User: The target is an Escherichia coli glycosyltransferase: MINKTIIFDERPAASVASSFHVAYGIDKNFLFFFFFSITSVLLHNNDVSFVFHVFIDDIPEADIQRLSQLAKSYHTCIQIHLVNCERLK

The starting nanobody, numbered sequentially along its chain, is: QVQLQESGGGLVQAGGSLRLSCAASGNISSIYIMGWYRQAPGKERELVAGINDDRRAIYADSVKGRFTISRDNAKNTVYLQMNSLKPEDTAVYYCAVFATTRDDDETLYLYWGQGTQVTVSS

The predicted pose of the binder on its target:
């Protein structure tokens, strides 16, 4: 269940309709891997427009700011979906 | 804009230790994540360790308990203390840093070092 969605959309307007959507279900300990993973995807696919979806139950405010900065740097879209999950793992 | 200088690599016997350093310089406004990757011959580059600006660290399973990452924010430097080295740790080690610059502190870029060779002989 998604409680809130935060959107950082820095894509050029011409590429919005043709974007590929990629989803990540992670916790805050794996956020390091997300930064490296999407940067690698963007650098190796510089002719492709992406929307990166992050499903996460807790994210520090400082990391939200860093995701905004990353979206601006690489002209991409990052959507953070804050989920209210009851763990049954 | 941001330059990374690695040092501390070399040749060492199995069971030995090395300490890698990477100093970031240039027009830096802030440094967020600093980390180390490695690439062995014929293999893809892999994350070894990372440390954020709140000093929370992560490690690859293969190095947990043997390697320690740390950072000195006053010197913009990240360290990797590598203990109990094994021949399978042989690789080129790359420093990687997410940073903003003073020209544009709203953009966060990933910078890479040139790499430093670590060779562990049996």

Advisor: All structures and binding outcomes here are computer predictions, not measurements.

User: The first step is Y32F in the binder's CDR1. Y32 lies against target F35 and R66 and hydrogen-bonds to D63. What happens?

Advisor: Computed binding goes up, so the change stays. Phenylalanine keeps the packing without the hydrogen bond, suggesting that the ring is what matters.

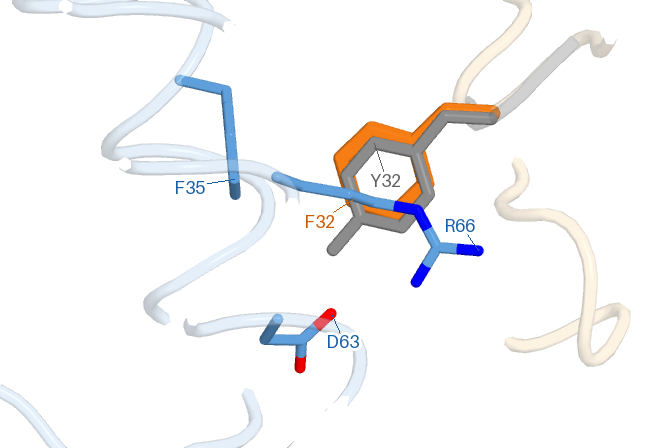
Y32F beside target F35, D63 and R66, with the old side chain gray, the new one orange and the target blue. Dashes in these pictures mark polar contacts in a single prediction; only those that persist from model to model count as bonds in the text.

User: What about D105H with L110G in CDR3? Their backbones bond to target Q69 and Y74 respectively, and L110 touches target T39.

Advisor: The pair is predicted to bind more weakly than the best design so far and is dropped. Both bonds survive, but the T39 contact goes, as do links from binder T107 and L108 to target K72 and Q69. Glycine may loosen the loop.

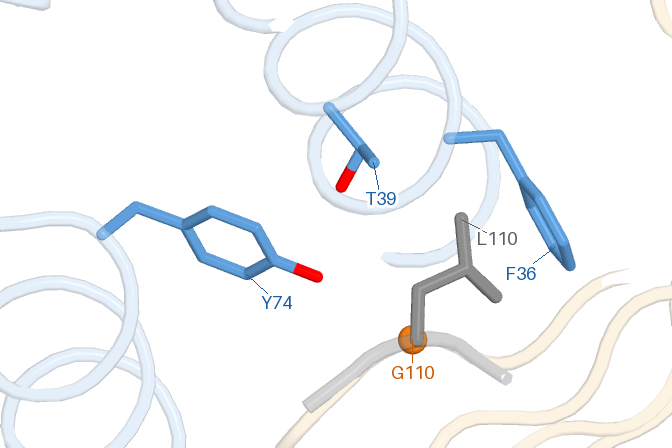
L110G with target F36, T39 and Y74.

User: And I33P? This CDR1 isoleucine meets target F32, F35 and F36.

Advisor: The calculation favors it, and it is kept. Proline gives up F35, but binder F32 now reaches target F32, and binder R56 reaches target N29 and F30. Its rigid ring may shape the loop helpfully.

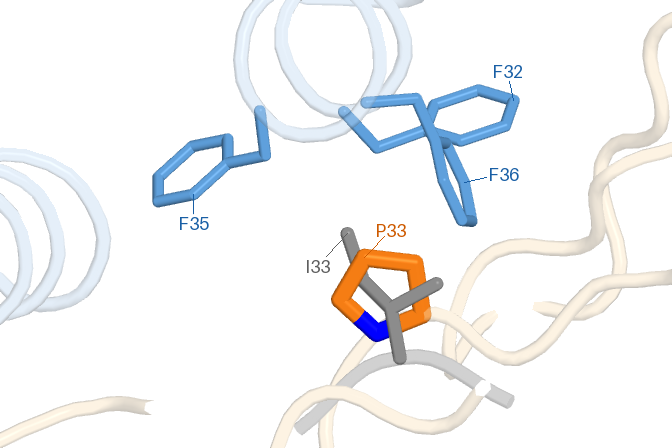
I33P with target F32, F35 and F36.

User: Binder G35, in CDR1, only grazes target F36. What does G35L do?

Advisor: It brings a large predicted loss and is discarded. Leucine reaches target F32, but binder F32 loses that contact, and binder P33 and L47 leave target F36. The bulk probably wedges the surfaces apart.

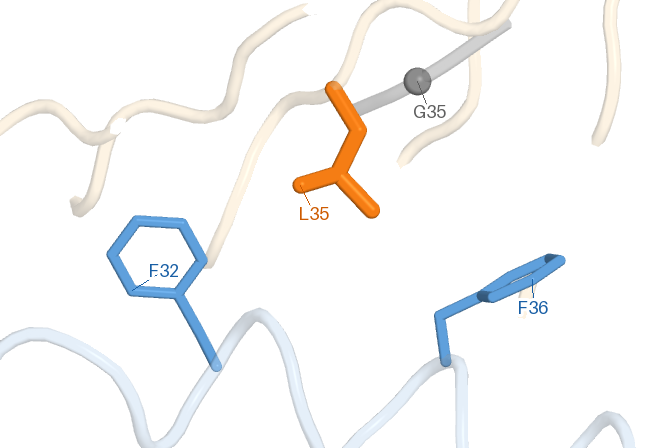
G35L with target F32 and F36.

User: How about F98V in CDR3, where the ring rests on target F35, F36 and L70?

Advisor: Computed binding falls sharply, so F98 stays. No reliable bound arrangement emerges; valine is probably too short to fill this hydrophobic site.

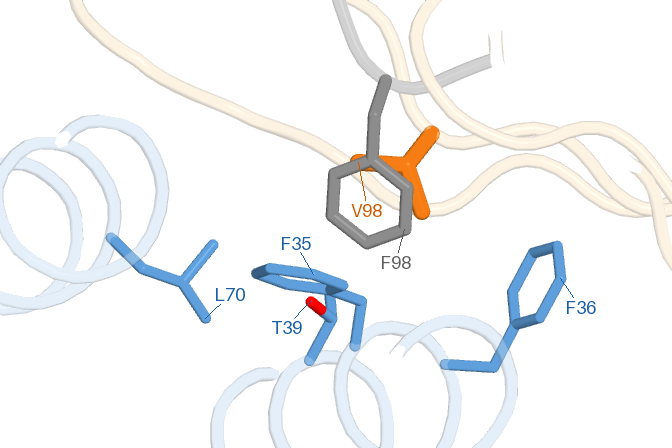
F98V with target F35, F36, T39 and L70.

User: And T107H? This CDR3 threonine contacts target K72 and S73.

Advisor: It is predicted to be advantageous and carries forward. Histidine touches the same residues, so the contacts leave the gain unexplained.

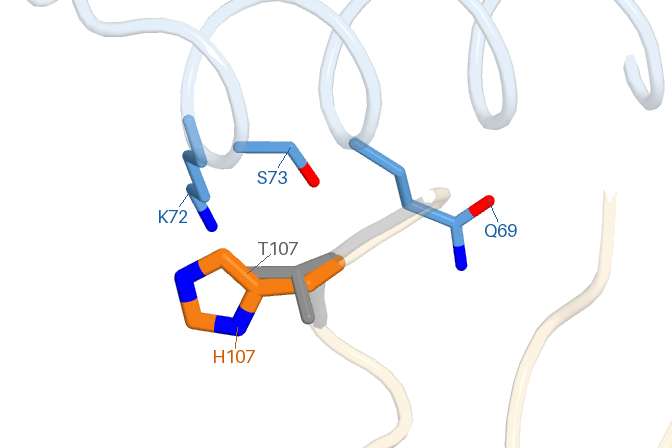
T107H with target Q69, K72 and S73.

User: What of I51A with F98W? I51, in CDR2, skims target F32, while F98 sits against target F35, F36 and L70.

Advisor: The calculation strongly disfavors the pair, and neither is kept. Alanine stays marginal. Tryptophan adds target I38 and Y74 and bonds to T39 and the F35 backbone, but leaves F36. It may be oversized, though I51A could also disturb the nanobody's core.

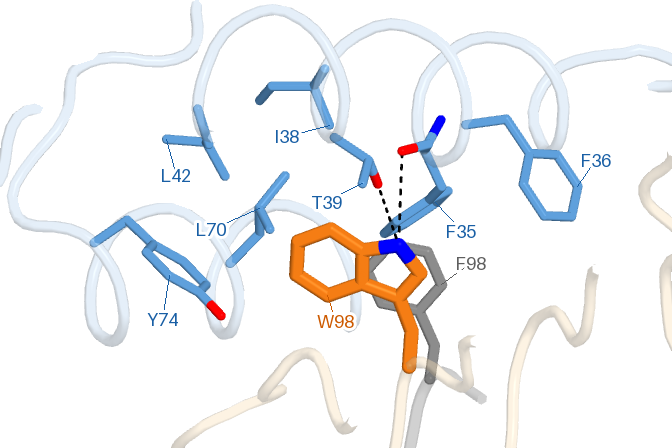
F98W with target F35, F36, I38, T39, L42, L70 and Y74.

User: And D53P with E106S? D53, in CDR2, forms a salt bridge with target R66; E106, in CDR3, brushes target Q69 and K72.

Advisor: Computed binding is about level, and the best design so far stands. The bridge disappears, serine remains peripheral, and binder L108 gains target L70. The bridge seems dispensable in this combination.

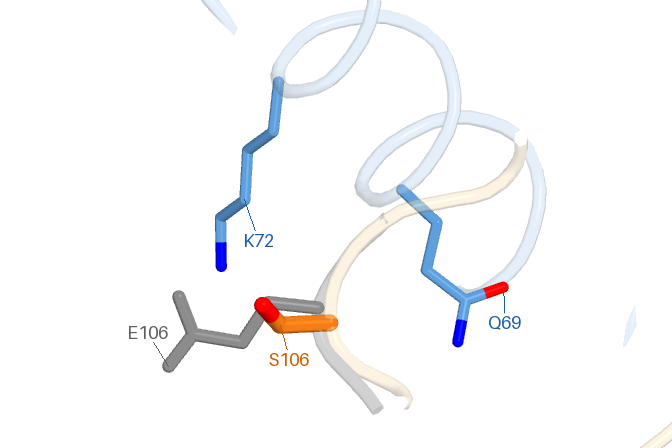
E106S with target Q69 and K72.

User: How do R56Y and Y109R fare together? R56, in CDR2, lies on target N29, F30 and F32; Y109, in CDR3, on target S73.

Advisor: This design is predicted to bind more tightly, so both stay. Y56 packs against target N29 and F30, and it and binder N52 hydrogen-bond to N29, while R109 makes little contact. Tyrosine may suit this partly aromatic loop, but neither change is tested alone.

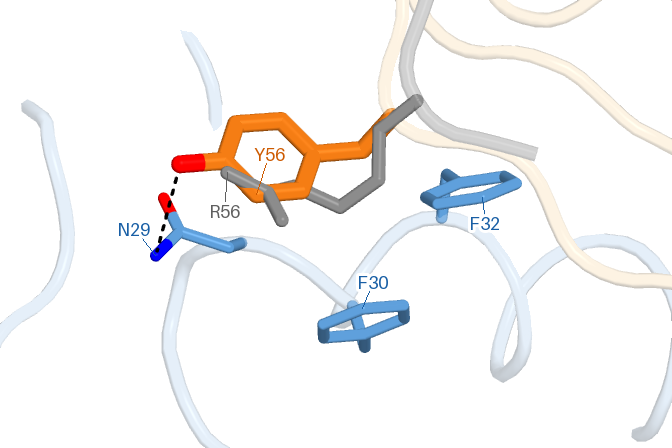
R56Y with target N29, F30 and F32.

User: What about H107N with L108R in CDR3? H107 touches target K72 and S73. L108 touches target F35 and Q69, and its backbone bonds to Q69 and S73.

Advisor: Together they give a predicted gain and are adopted. N107 adds a bond to the target's S73 backbone. R108 adds one to target Q69 and lies against R66 despite their like charges. These bonds may outweigh binder L110's lost contacts with target T39 and Y74.

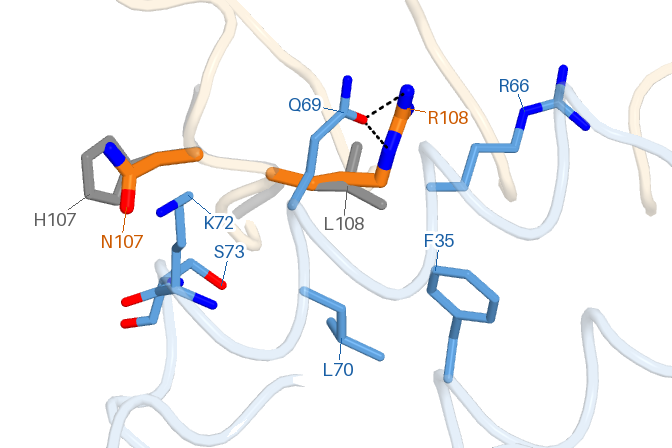
L108R and H107N with target F35, R66, Q69, L70, K72 and S73.

User: And G50S with D105E? G50, in CDR2, hardly reaches target F32 and F36; D105's backbone bonds to target Q69.

Advisor: The pair is predicted to be very damaging and is dropped. There is no dependable structure to inspect. Serine might crowd the target's rings, though D105E could contribute.

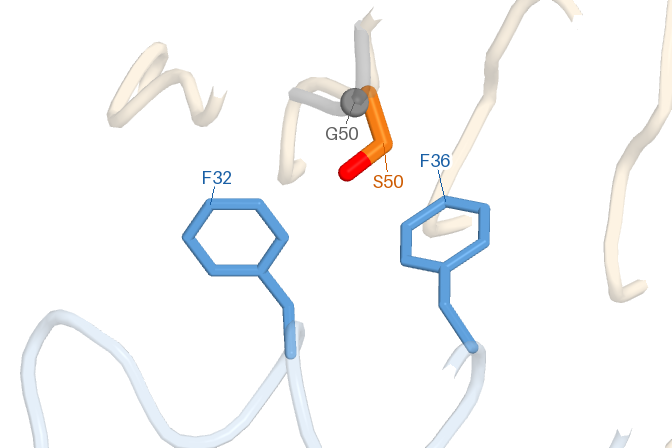
G50S laid onto the earlier design's pose, with target F32 and F36.

User: This step pairs T100R and R108I in CDR3. T100 touches target Q69; R108 contacts target F35, R66, Q69 and S73. What follows?

Advisor: Computed binding goes down, so neither stays. R100 scarcely meets Q69, and I108 gains target L70 but loses R66 and the bonds to Q69. A poorer hold on that glutamine may be responsible.

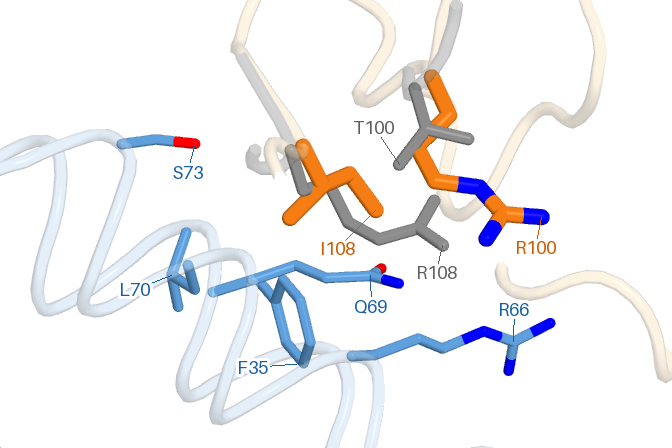
R108I and T100R with target F35, R66, Q69, L70 and S73.

User: What of I58K with N107T? I58, in CDR2, rests on target F30, F32 and F33; N107 touches target K72 and bonds to S73.

Advisor: They are predicted to be tolerated, with no real gain, and are not adopted. Lysine keeps target F32 and F33, perhaps through its hydrocarbon stem. Threonine keeps the packing without the bond, while binder L110 regains its bond to target Y74.

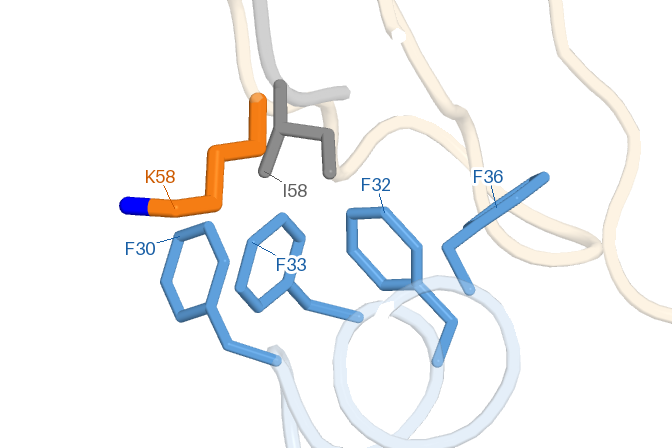
I58K with target F30, F32, F33 and F36.

User: And P33K? The proline now nestles among target F32, F35 and F36.

Advisor: The predicted loss is large, so proline remains. No trustworthy complex emerges; burying a charge among these rings is probably costly.

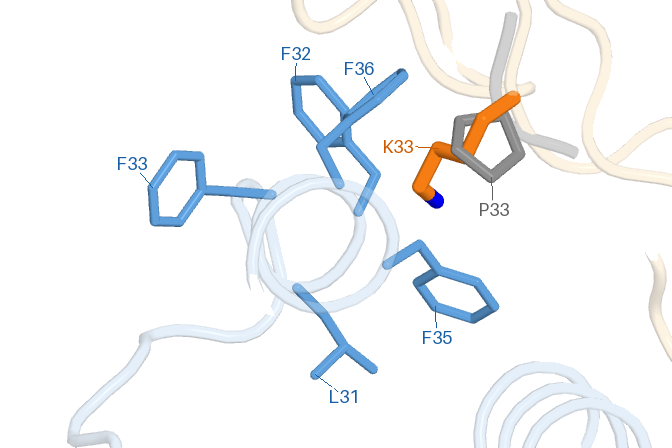
P33K laid onto the earlier design's pose, with target L31, F32, F33, F35 and F36.

User: What does I58M do, where isoleucine meets target F30, F32 and F33?

Advisor: Computed binding hardly moves, and isoleucine stays. Methionine loses F30 but seems long enough to cover the other rings.

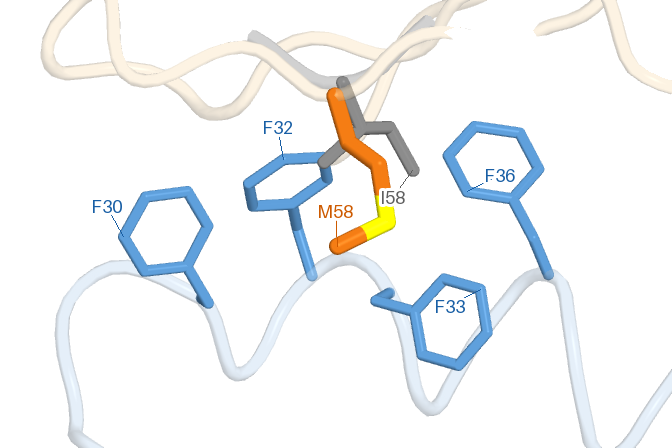
I58M with target F30, F32, F33 and F36.

User: How about N107L? The asparagine touches target K72 and S73, bonding to the latter's backbone.

Advisor: It is predicted to bind far more weakly and is rejected. Leucine keeps only K72, and binder T100 and E106 lose contacts nearby. Since threonine and histidine also serve here, the position seems to prefer polarity.

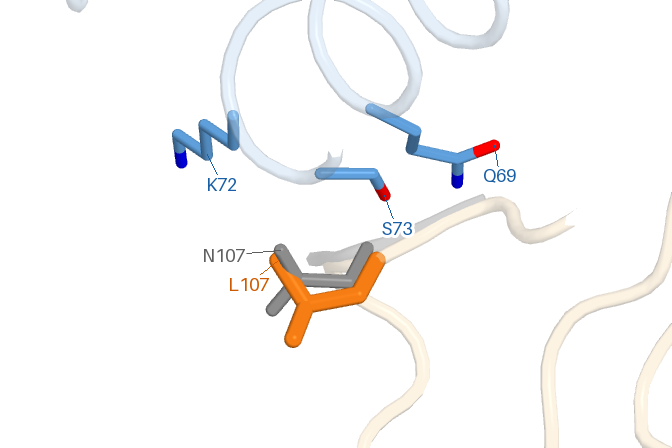
N107L with target Q69, K72 and S73.

User: And I58A, at the isoleucine facing target F30, F32 and F33?

Advisor: Computed binding drops steeply, so I58 remains. Alanine touches only target F32, and binder Y56 loses its bond to target N29. Given the tolerance for lysine and methionine, length probably matters.

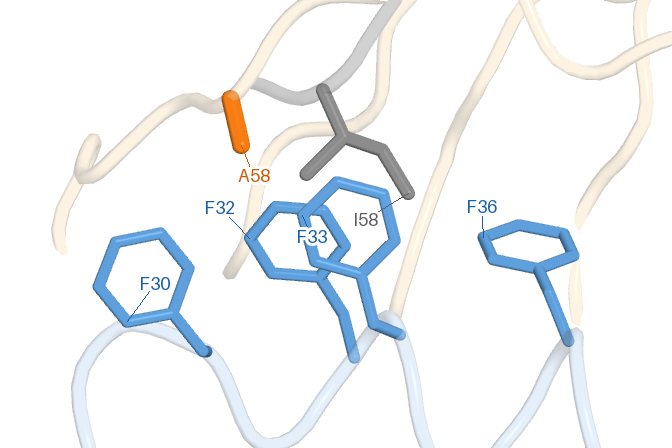
I58A with target F30, F32, F33 and F36.

User: Which design comes out best, and what does this target want?

Advisor: The best carries Y32F, I33P, R56Y, T107N, L108R and Y109R, and is predicted to bind far more tightly than the start: QVQLQESGGGLVQAGGSLRLSCAASGNISSIFPMGWYRQAPGKERELVAGINDDRYAIYADSVKGRFTISRDNAKNTVYLQMNSLKPEDTAVYYCAVFATTRDDDENRRLYWGQGTQVTVSS

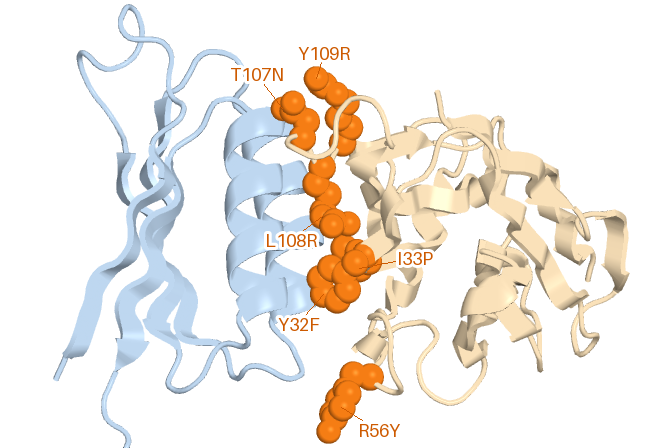
The final complex, target pale blue and binder pale orange, with side chains that differ from the start as orange spheres.

The predictions favor snug, nonpolar cover for target F30, F32, F33, F35 and F36. On the binder, that means phenylalanine at 32 and 98, proline at 33 and a sizeable side chain at 58, with framework Y37 and L47 alongside. Around that patch they favor hydrogen bonding: a polar residue at 107 facing target S73 and, on evidence from paired changes only, Y56 facing target N29 and R108 facing target Q69.

They disfavor lysine at binder position 33, shortening 58 or 98, leucine at 107 and bulk in place of G35. F98W, G50S and L110G are also suspect, though each appears only alongside another change.